Interviewer: The starting design is a 63-residue minibinder against a glutathione S-transferase family protein from Marinospirillum sp.

The target sequence is: MKLYGSLTSPYVRRLRIWLEHTDYEFVALDIFSPEGRKTLEAVSPARKIPLLKLGKDTVYDSRMIFNYLNRKLQRETLDLDDENALTLIDEANQAFVHLFLLSKSGIDVQQDALYFNLQRERISNLMLHLEGMVAAGHFKQWNYPAICLYCLLDWVDFRELDQLDSTPALKDFRDHHLSHEYVKKTDPRLNT

The starting binder is: STFIERVFSYLRNNKMSFDEKADILIAAIKKLQREIKKASGEERESLKKQLRRAEDALYYVLV

Predicted complex (target, then binder):
């Protein structure tokens, strides 16, 4: 079982933390080497990570990899609230990633324009909803939804996109898990 | 070796932050985009391949 990824991606980190007690090979691609580039191009039509190879199966996208492996390993039972939480975490992570990439492309993402106003409002609403879920006692168990929430919040901190000052329960949730052994081992800051 | 492969060799062989690597890749992407506008035929196709590689590397560094 091979998981292909980077050392900084929040989408890869979810799976590395969740699989900490699983026998698998992590393949950290060196994107700057000819060999790493060839490997990514050969295994991914979208040239994105994470990607899982198991026997003849190739699985794209972090959520599909979780669903595929969870069915085989039978580790977690996710109810509708867990699935909705995963959807909201993914929506928030994607919105942050999109704005971050636009900003790095030289676009002023703080400008008063329809698209940016909608995305800032969407991120705010998603983060406030996740805040309410934590405050109501969701994510107490260190399961896949909780791991995904952690990886989102820590990546947002790592990229300096949100200090979480408006969402103190999310901030406390992140700070509470910083000392977890495999959270420390997968910290993207170790690779700077 | 192509322009982008020389850039990748530089990024692999030198200690620098993720932000520094991203800035170099962004500059390389902008240069390739300008060269593609002036190019035709096989040169244009080679530059487009280099651009896709630079864009993939930038995503990998940033995300």
């Amino acid at each position: 079982m091979k998981l292909y990824g980077s050392l900084t991606s929040p989408y890869v980190r979810r799976l590395r933390i969740w699989l900490e007690h699983t026998d698998y090979e992590f393949v950290a691609l060196d994107i700057f080497s000819p060999e790493g580039r060839k490997t990514l191009e050969a295994v991914s039509p979208a040239r994105k990570i994470p990607l899982l190879k198991l026997g003849k199966d190739t699985v794209y996208d972090s959520r599909m990899i979780f669903n595929y492996l969870n069915r085989k390993l039978q580790r977690e039972t996710l109810d509708l609230d867990d699935e909705n939480a995963l959807t909201l975490i993914d929506e928030a992570n994607q919105a942050f990633v999109h704005l971050f990439l636009l900003s790095k492309s030289g676009i002023d993402v703080q400008q008063d324009a329809l698209y940016f106003n909608l995305q800032r409002e969407r991120i705010s609403n998603l983060m406030l909803h996740l805040e309410g879920m934590v405050a109501a006692g969701h994510f107490k168990q260190w399961n896949y939804p909780a791991i995904c929430l952690y990886c989102l919040l820590d990546w947002v901190d790592f990229r300096e996109l949100d200090q979480l000052d408006s969402t103190p329960a999310l901030k406390d949730f992140r700070d509470h898990h910083l000392s977890h052994e495999y959270v420390k081992k997968t910290d993207p800051r170790l690779n700077t | 070796s192509t322009f982008i492969e020389r850039v990748f060799s530089y990024l692999r062989n030198n200690k620098m932050s993720f932000d520094e690597k991203a800035d170099i890749l962004i500059a390389a992407i902008k240069k390739l985009q300008r060269e593609i506008k002036k190019a035709s035929g096989e040169e244009r196709e080679s530059l487009k391949k280099q651009l896709r590689r630079a864009e993939d590397a930038l995503y990998y560094v940033l995300v």

How does it sit?

Designer: The structures and binding outcomes here are all predictions, with no measured affinities behind them. The binder has three helices. Its Phe8, Leu11, Arg12, Lys21, Leu25 and Val61 surround the target's Phe32, while its Ala57 and Tyr60 meet the target's Ile31. At its tip, Leu62 and Val63 rest in a hydrophobic patch formed by the target's Tyr11, Val97, Phe100 and Leu101.

Interviewer: Each round mutates the template, meaning the best binder so far. What comes of histidine in place of Arg12, lysine in place of Glu42 and histidine in place of Arg53?

Designer: Computed binding is about level, so the template stays. His12 only grazes the target, where arginine lies against target Phe32 and Ser33. His53 removes a positive charge near target Arg37 but gives up a salt bridge to target Glu41. Position 42 has no stable contact either way. Opposing effects could be cancelling.

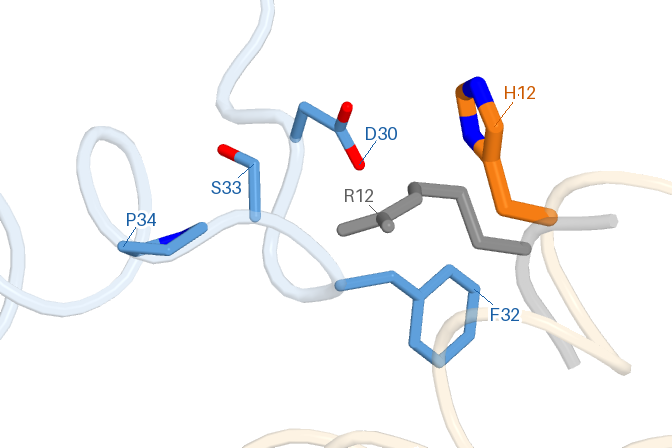
Histidine in place of Arg12 near target Asp30, Phe32 and Ser33, with the old side chain gray, the new one orange and target residues blue. Only one of the repeated predictions is pictured each time, with dashes for its possible hydrogen bonds; the description keeps to bonds found in a majority of the models.

Interviewer: What about methionine in place of Leu11, with arginine in place of Tyr60?

Designer: Predicted affinity falls. Met11 still meets target Phe32. Arg60 keeps target Ile31 and makes new backbone hydrogen bonds, but loses tyrosine's contacts with target Ser6, Leu29 and Ile49. A charge probably suits that largely hydrophobic site poorly, though either mutation could contribute.

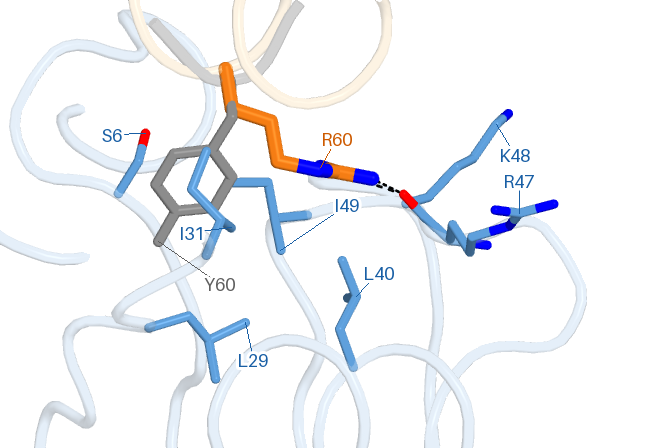
Arginine in place of Tyr60, with target Leu29, Ile31, Arg47 and Ile49.

Interviewer: And tyrosine in place of Leu11, with threonine in place of Ile26?

Designer: The predicted effect is negative. Tyr11 stays against target Phe32, but binder Lys21 loses that ring, and the smaller Thr26 scarcely reaches target Lys104. Crowding at one site or thinner packing at the other might be responsible.

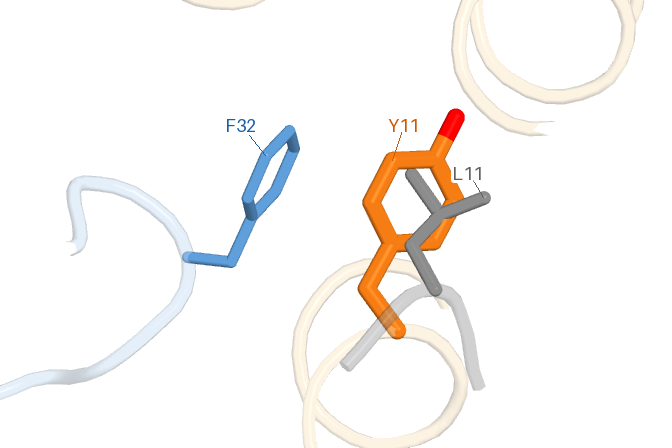
Tyrosine in place of Leu11 beside target Phe32.

Interviewer: How about proline in place of Arg53 and isoleucine in place of Val63?

Designer: Predicted affinity hardly moves, and neither is kept. Pro53 gives up the salt bridge to target Glu41. Ile63 preserves valine's hydrophobic contacts, while its backbone hydrogen-bonds to target Ser9 instead of Trp155.

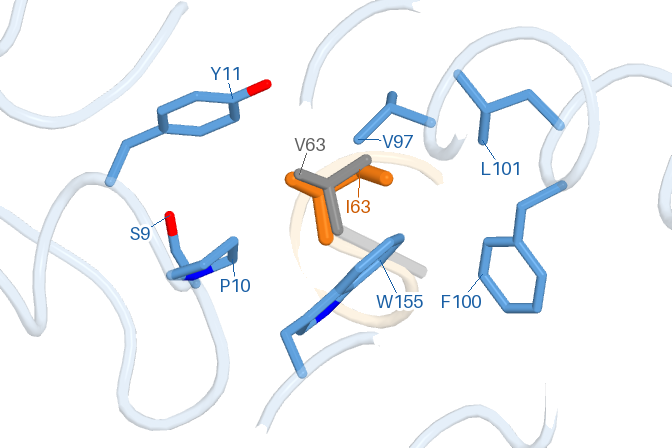
Isoleucine in place of Val63 among target Ser9, Tyr11, Val97 and Leu101.

Interviewer: What does isoleucine in place of Arg12 do alone?

Designer: It is predicted to weaken binding. Both side chains touch target Phe32 and Ser33, so the contacts don't explain it. Target Asp30 is nearby, and may favor a positive charge here.

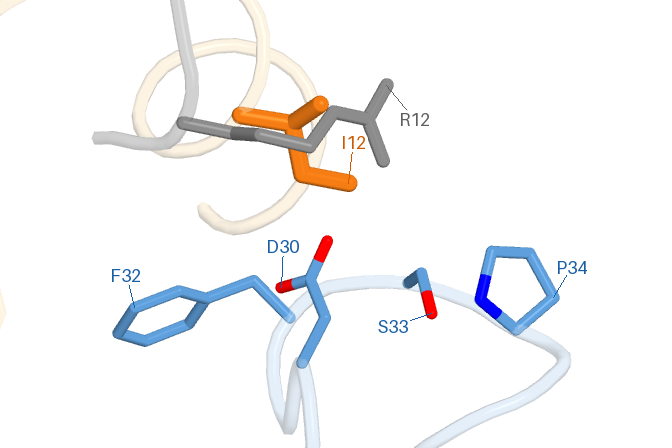
Isoleucine in place of Arg12 near target Asp30, Phe32 and Ser33.

Interviewer: And lysine in place of Arg12, with methionine in place of Ala57?

Designer: Computed binding goes down. Lys12 retains arginine's contacts. Met57 reaches beyond target Ile31 to Phe32 and Arg37, but binder Phe8 loses target Phe32 and binder Tyr60 loses target Leu29. The longer side chain may displace its neighbors, although this pair doesn't isolate it.

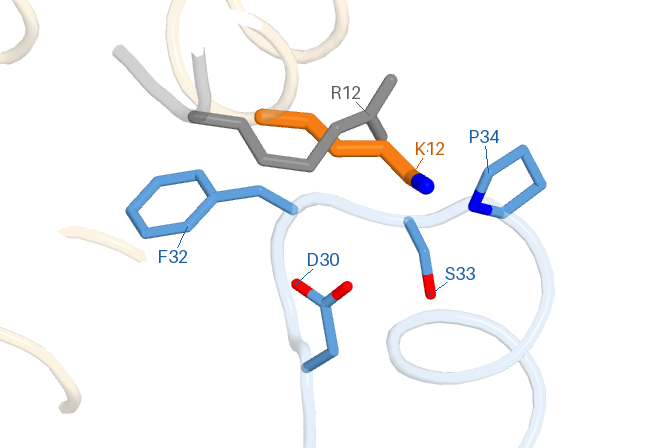
Lysine in place of Arg12 beside target Phe32 and Ser33.

Interviewer: What happens with just histidine in place of Arg53?

Designer: Predicted affinity rises, and this becomes the template. His53 still lies against target Arg37 and replaces the salt bridge to target Glu41 with a hydrogen bond. Binder Glu5 now pairs with that same Arg37, and binder Ala57 gains target Phe32. Relief of repulsion between the two arginines, with a polar link preserved, is a plausible reason. The companion mutations in the first round apparently mask this benefit.

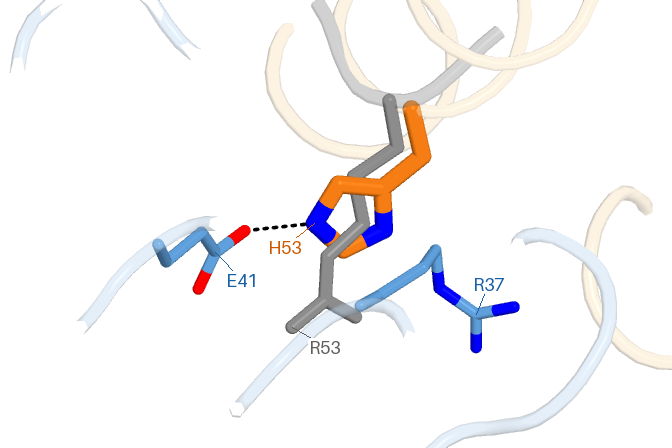
Histidine in place of Arg53, with target Arg37 and Glu41.

Interviewer: What follows from methionine in place of Phe8 and lysine in place of Val61?

Designer: Computed binding goes down sharply. Both still touch target Phe32, but position 8 loses target Arg37, as does binder Glu5, and new salt bridges elsewhere don't compensate. Removing an aromatic ring while adding a charge probably spoils the hydrophobic enclosure of Phe32, though each mutation's share is unknown.

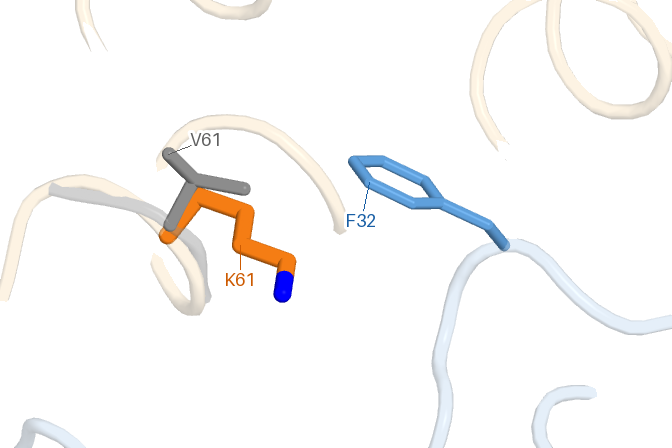
Lysine in place of Val61 next to target Phe32.

Interviewer: How does lysine in place of Arg12 fare with glutamate in place of Asp19?

Designer: The predicted effect is neutral, leaving the template as it is. Lys12 trades contact with target Phe32 and Ser33 for a salt bridge to target Asp30. Position 19 switches its salt bridge from target Arg159 to Lys104. These look like even exchanges.

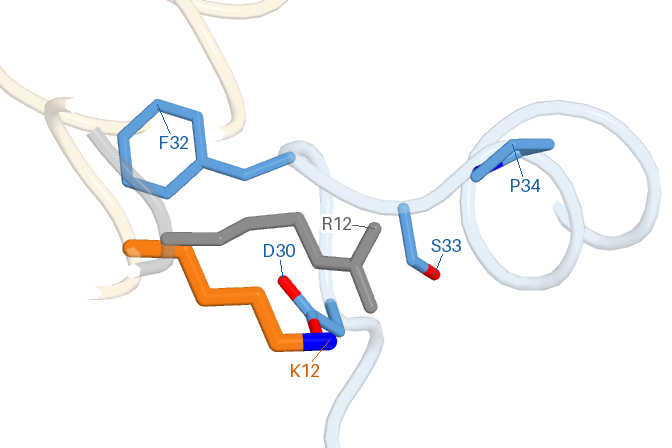
Lysine in place of Arg12 near target Asp30 and Phe32.

Interviewer: And tyrosine in place of Glu5, lysine in place of Arg12 and glutamine in place of Asp56?

Designer: Predicted affinity is about the same, so none carries forward. Salt bridges to target Arg37 and Arg47 give way to packing, with Tyr5 against target Arg37 and Gln56 against target Ile31 and Leu40. Lys12 again pairs with target Asp30, while binder Val63 loses target Tyr11 and Trp155.

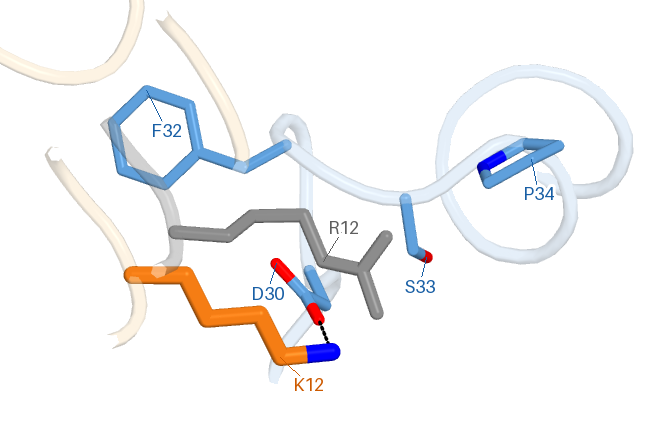
Lysine in place of Arg12, with target Asp30, Ser33 and Pro34.

Interviewer: What about threonine in place of Val63?

Designer: That mutation is predicted to weaken binding. The backbone hydrogen bond to target Trp155 survives, but packing against target Tyr11, Val97 and Leu101 disappears. Threonine is nearly valine's shape, with a hydroxyl replacing a methyl, so polarity is the likely problem.

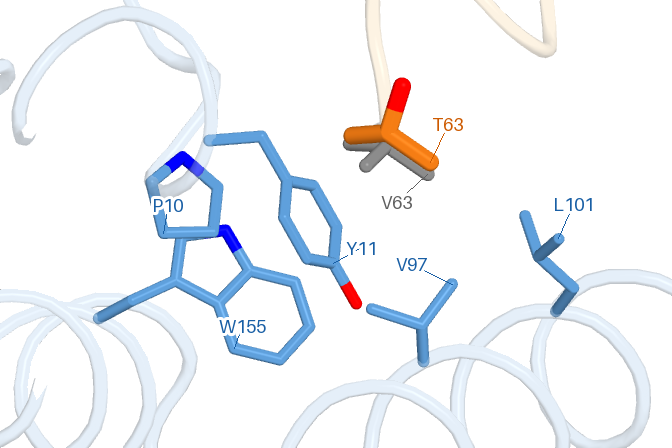
Threonine in place of Val63 among target Tyr11, Val97, Leu101 and Trp155.

Interviewer: Suppose the binder has leucine in place of Phe8, valine in place of Ala57 and phenylalanine in place of Tyr60?

Designer: The predicted effect is negative. Leu8 only brushes target Phe32, and binder Glu5 loses its salt bridge. Val57 keeps alanine's partners. Phe60 retains the ring's packing and adds target Leu40, but loses hydrogen bonds to the backbone of target Gly5 and Leu29. No single mutation can be blamed.

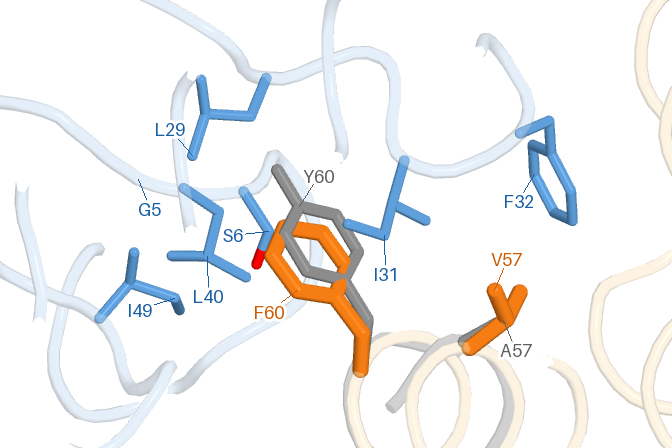
Phenylalanine in place of Tyr60 and valine in place of Ala57, with target Leu29, Ile31, Phe32 and Ile49.

Interviewer: What of glutamine in place of Lys21, glutamate in place of Asp23 and methionine in place of Tyr60?

Designer: Computed binding goes up, and all three enter the template. Gln21 touches target Phe32 without lysine's charge, and position 23 has no lasting contact. Met60 gives up target Gly5 and Leu29 but keeps Ser6, Ile31 and Ile49, and its backbone hydrogen-bonds to target Thr8. A flexible hydrophobic fit or a neutral neighbor for Phe32 could account for the gain.

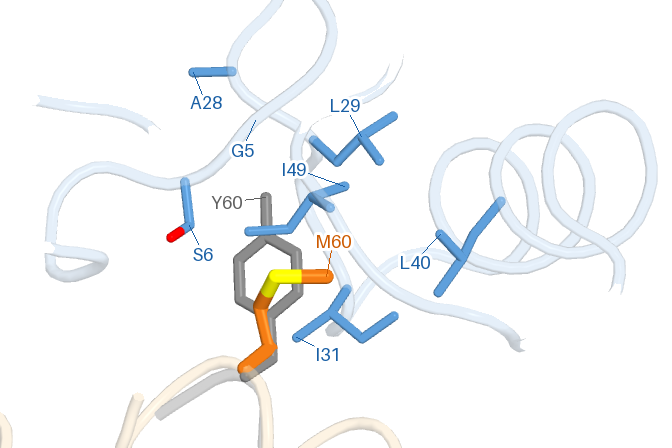
Methionine in place of Tyr60 near target Ser6, Ile31 and Ile49.

Interviewer: And leucine in place of Met16?

Designer: Computed binding is essentially unchanged, and methionine stays. Neither residue at this loop position makes steady contact with the target.

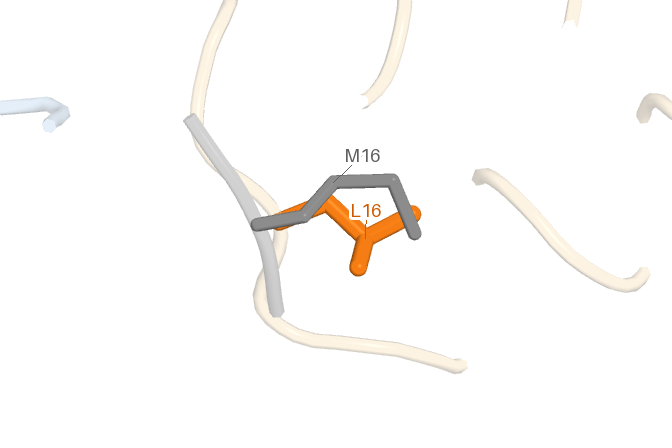
Leucine in place of Met16, with no target residue near enough to draw.

Interviewer: What does arginine in place of Met60 do?

Designer: Predicted affinity falls. Arg60 still meets target Ile31 and Ile49 and adds a hydrogen bond to the backbone of target Arg47. However, it loses target Ser6, and binder Tyr59 loses target Lys48. With arginine now isolated, it seems more likely that a charge among those isoleucines costs more than the hydrogen bond returns.

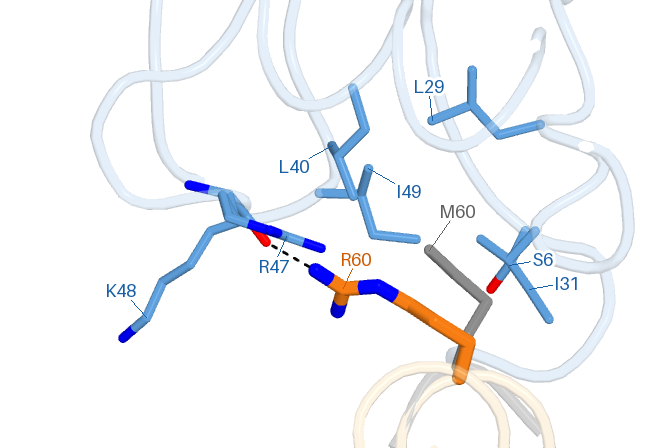
Arginine in place of Met60, with target Ser6, Ile31, Arg47 and Ile49.

Interviewer: How about methionine in place of Arg12?

Designer: The predicted effect is negative. Like isoleucine, methionine keeps target Phe32 and Ser33, while binder Met60 shifts from target Ser6 to Leu29. Both hydrophobic replacements do worse despite keeping their partners, which suggests arginine's charge matters.

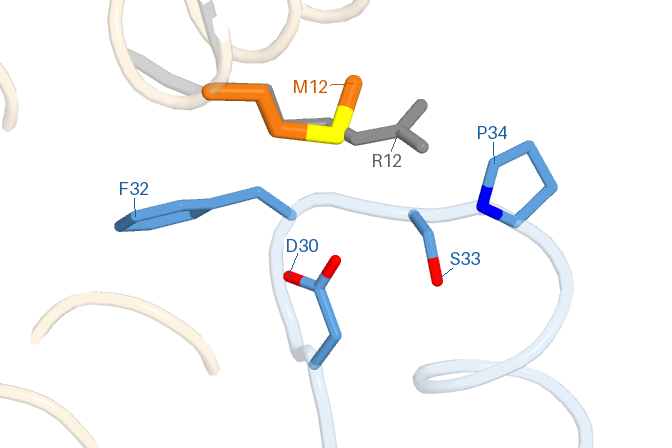
Methionine in place of Arg12 near target Asp30, Phe32 and Ser33.

Interviewer: And valine in place of Phe18, with asparagine in place of Glu55?

Designer: The pair is predicted to strengthen binding and joins the template. Phe18 lies against target Thr8, Asn191 and Thr192, whereas Val18 only skims that region, and position 55 has no steady contact before or after. Backbone hydrogen bonds to target Thr8 and Ser9 also disappear. The contacts don't explain this gain.

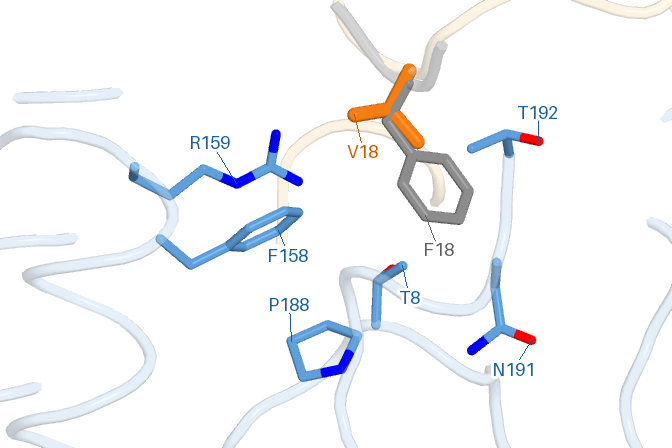
Valine in place of Phe18, with target Thr8, Phe158, Arg159 and Asn191.

Interviewer: What comes of histidine in place of Arg12 and methionine in place of Val63?

Designer: Computed binding goes down. His12 hydrogen-bonds to target Asp30 but leaves Phe32 and Ser33. Met63 gains backbone hydrogen bonds to target Ser6, Thr8 and Ser9 while losing Leu101. The lost packing or the lost charge may outweigh those bonds.

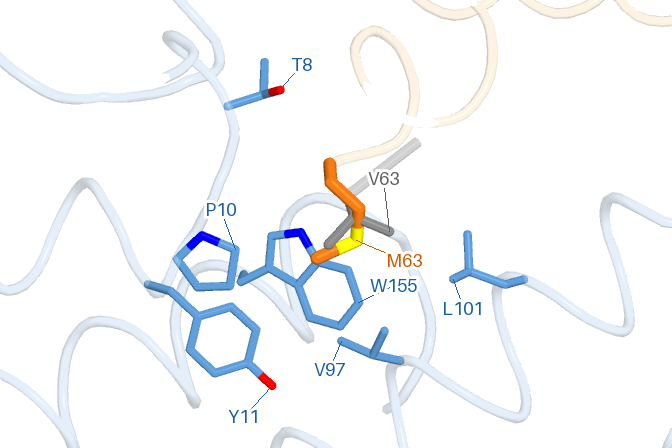
Methionine in place of Val63 among target Thr8, Tyr11, Val97 and Leu101.

Interviewer: Which design comes out best overall?

Designer: The template carrying Val18, Gln21, Glu23, His53, Asn55 and Met60. Its predicted binding is far better than the starting design's, and its interface is modelled with confidence.

Its sequence is: STFIERVFSYLRNNKMSVDEQAEILIAAIKKLQREIKKASGEERESLKKQLRHANDALYMVLV

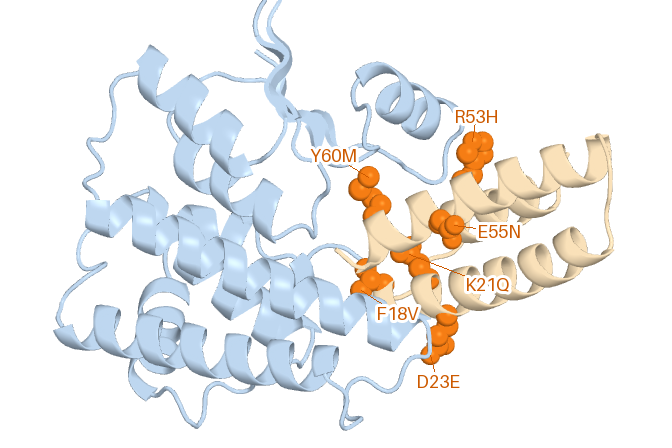
The whole final complex, with the target pale blue, the binder pale orange and side chains that differ from the start as orange spheres.

Interviewer: So what does this target want from a binder?

Designer: The predictions favor a mostly hydrophobic enclosure for target Phe32, built from binder Phe8, Leu11, Ala57 and Val61, with neutral Gln21 alongside. Every round that changes one of those first four lowers computed binding, though always with several mutations together. Binder position 12 appears to prefer a positive charge: arginine is retained, lysine is tolerated in some combinations, and isoleucine and methionine are disfavored.

They also favor an uncharged, hydrophobic side chain such as methionine at binder position 60, against target Ile31 and Ile49. At the binder's tip, Leu62 and a branched nonpolar residue such as Val63 cover the patch around target Leu101, while the backbone at positions 61 and 62 hydrogen-bonds to target Arg159. Along the target's charged stretch of Arg37, Glu41 and Arg47, the favored binder presents His53, with salt bridges from Glu5, Arg52 and Asp56.

The predictions argue against arginine at binder positions 53 and 60, threonine at 63 and, less certainly, lysine at 61 or extra bulk at 57. A new hydrogen bond or salt bridge is no assurance of higher predicted affinity here, especially when packing is lost along with it.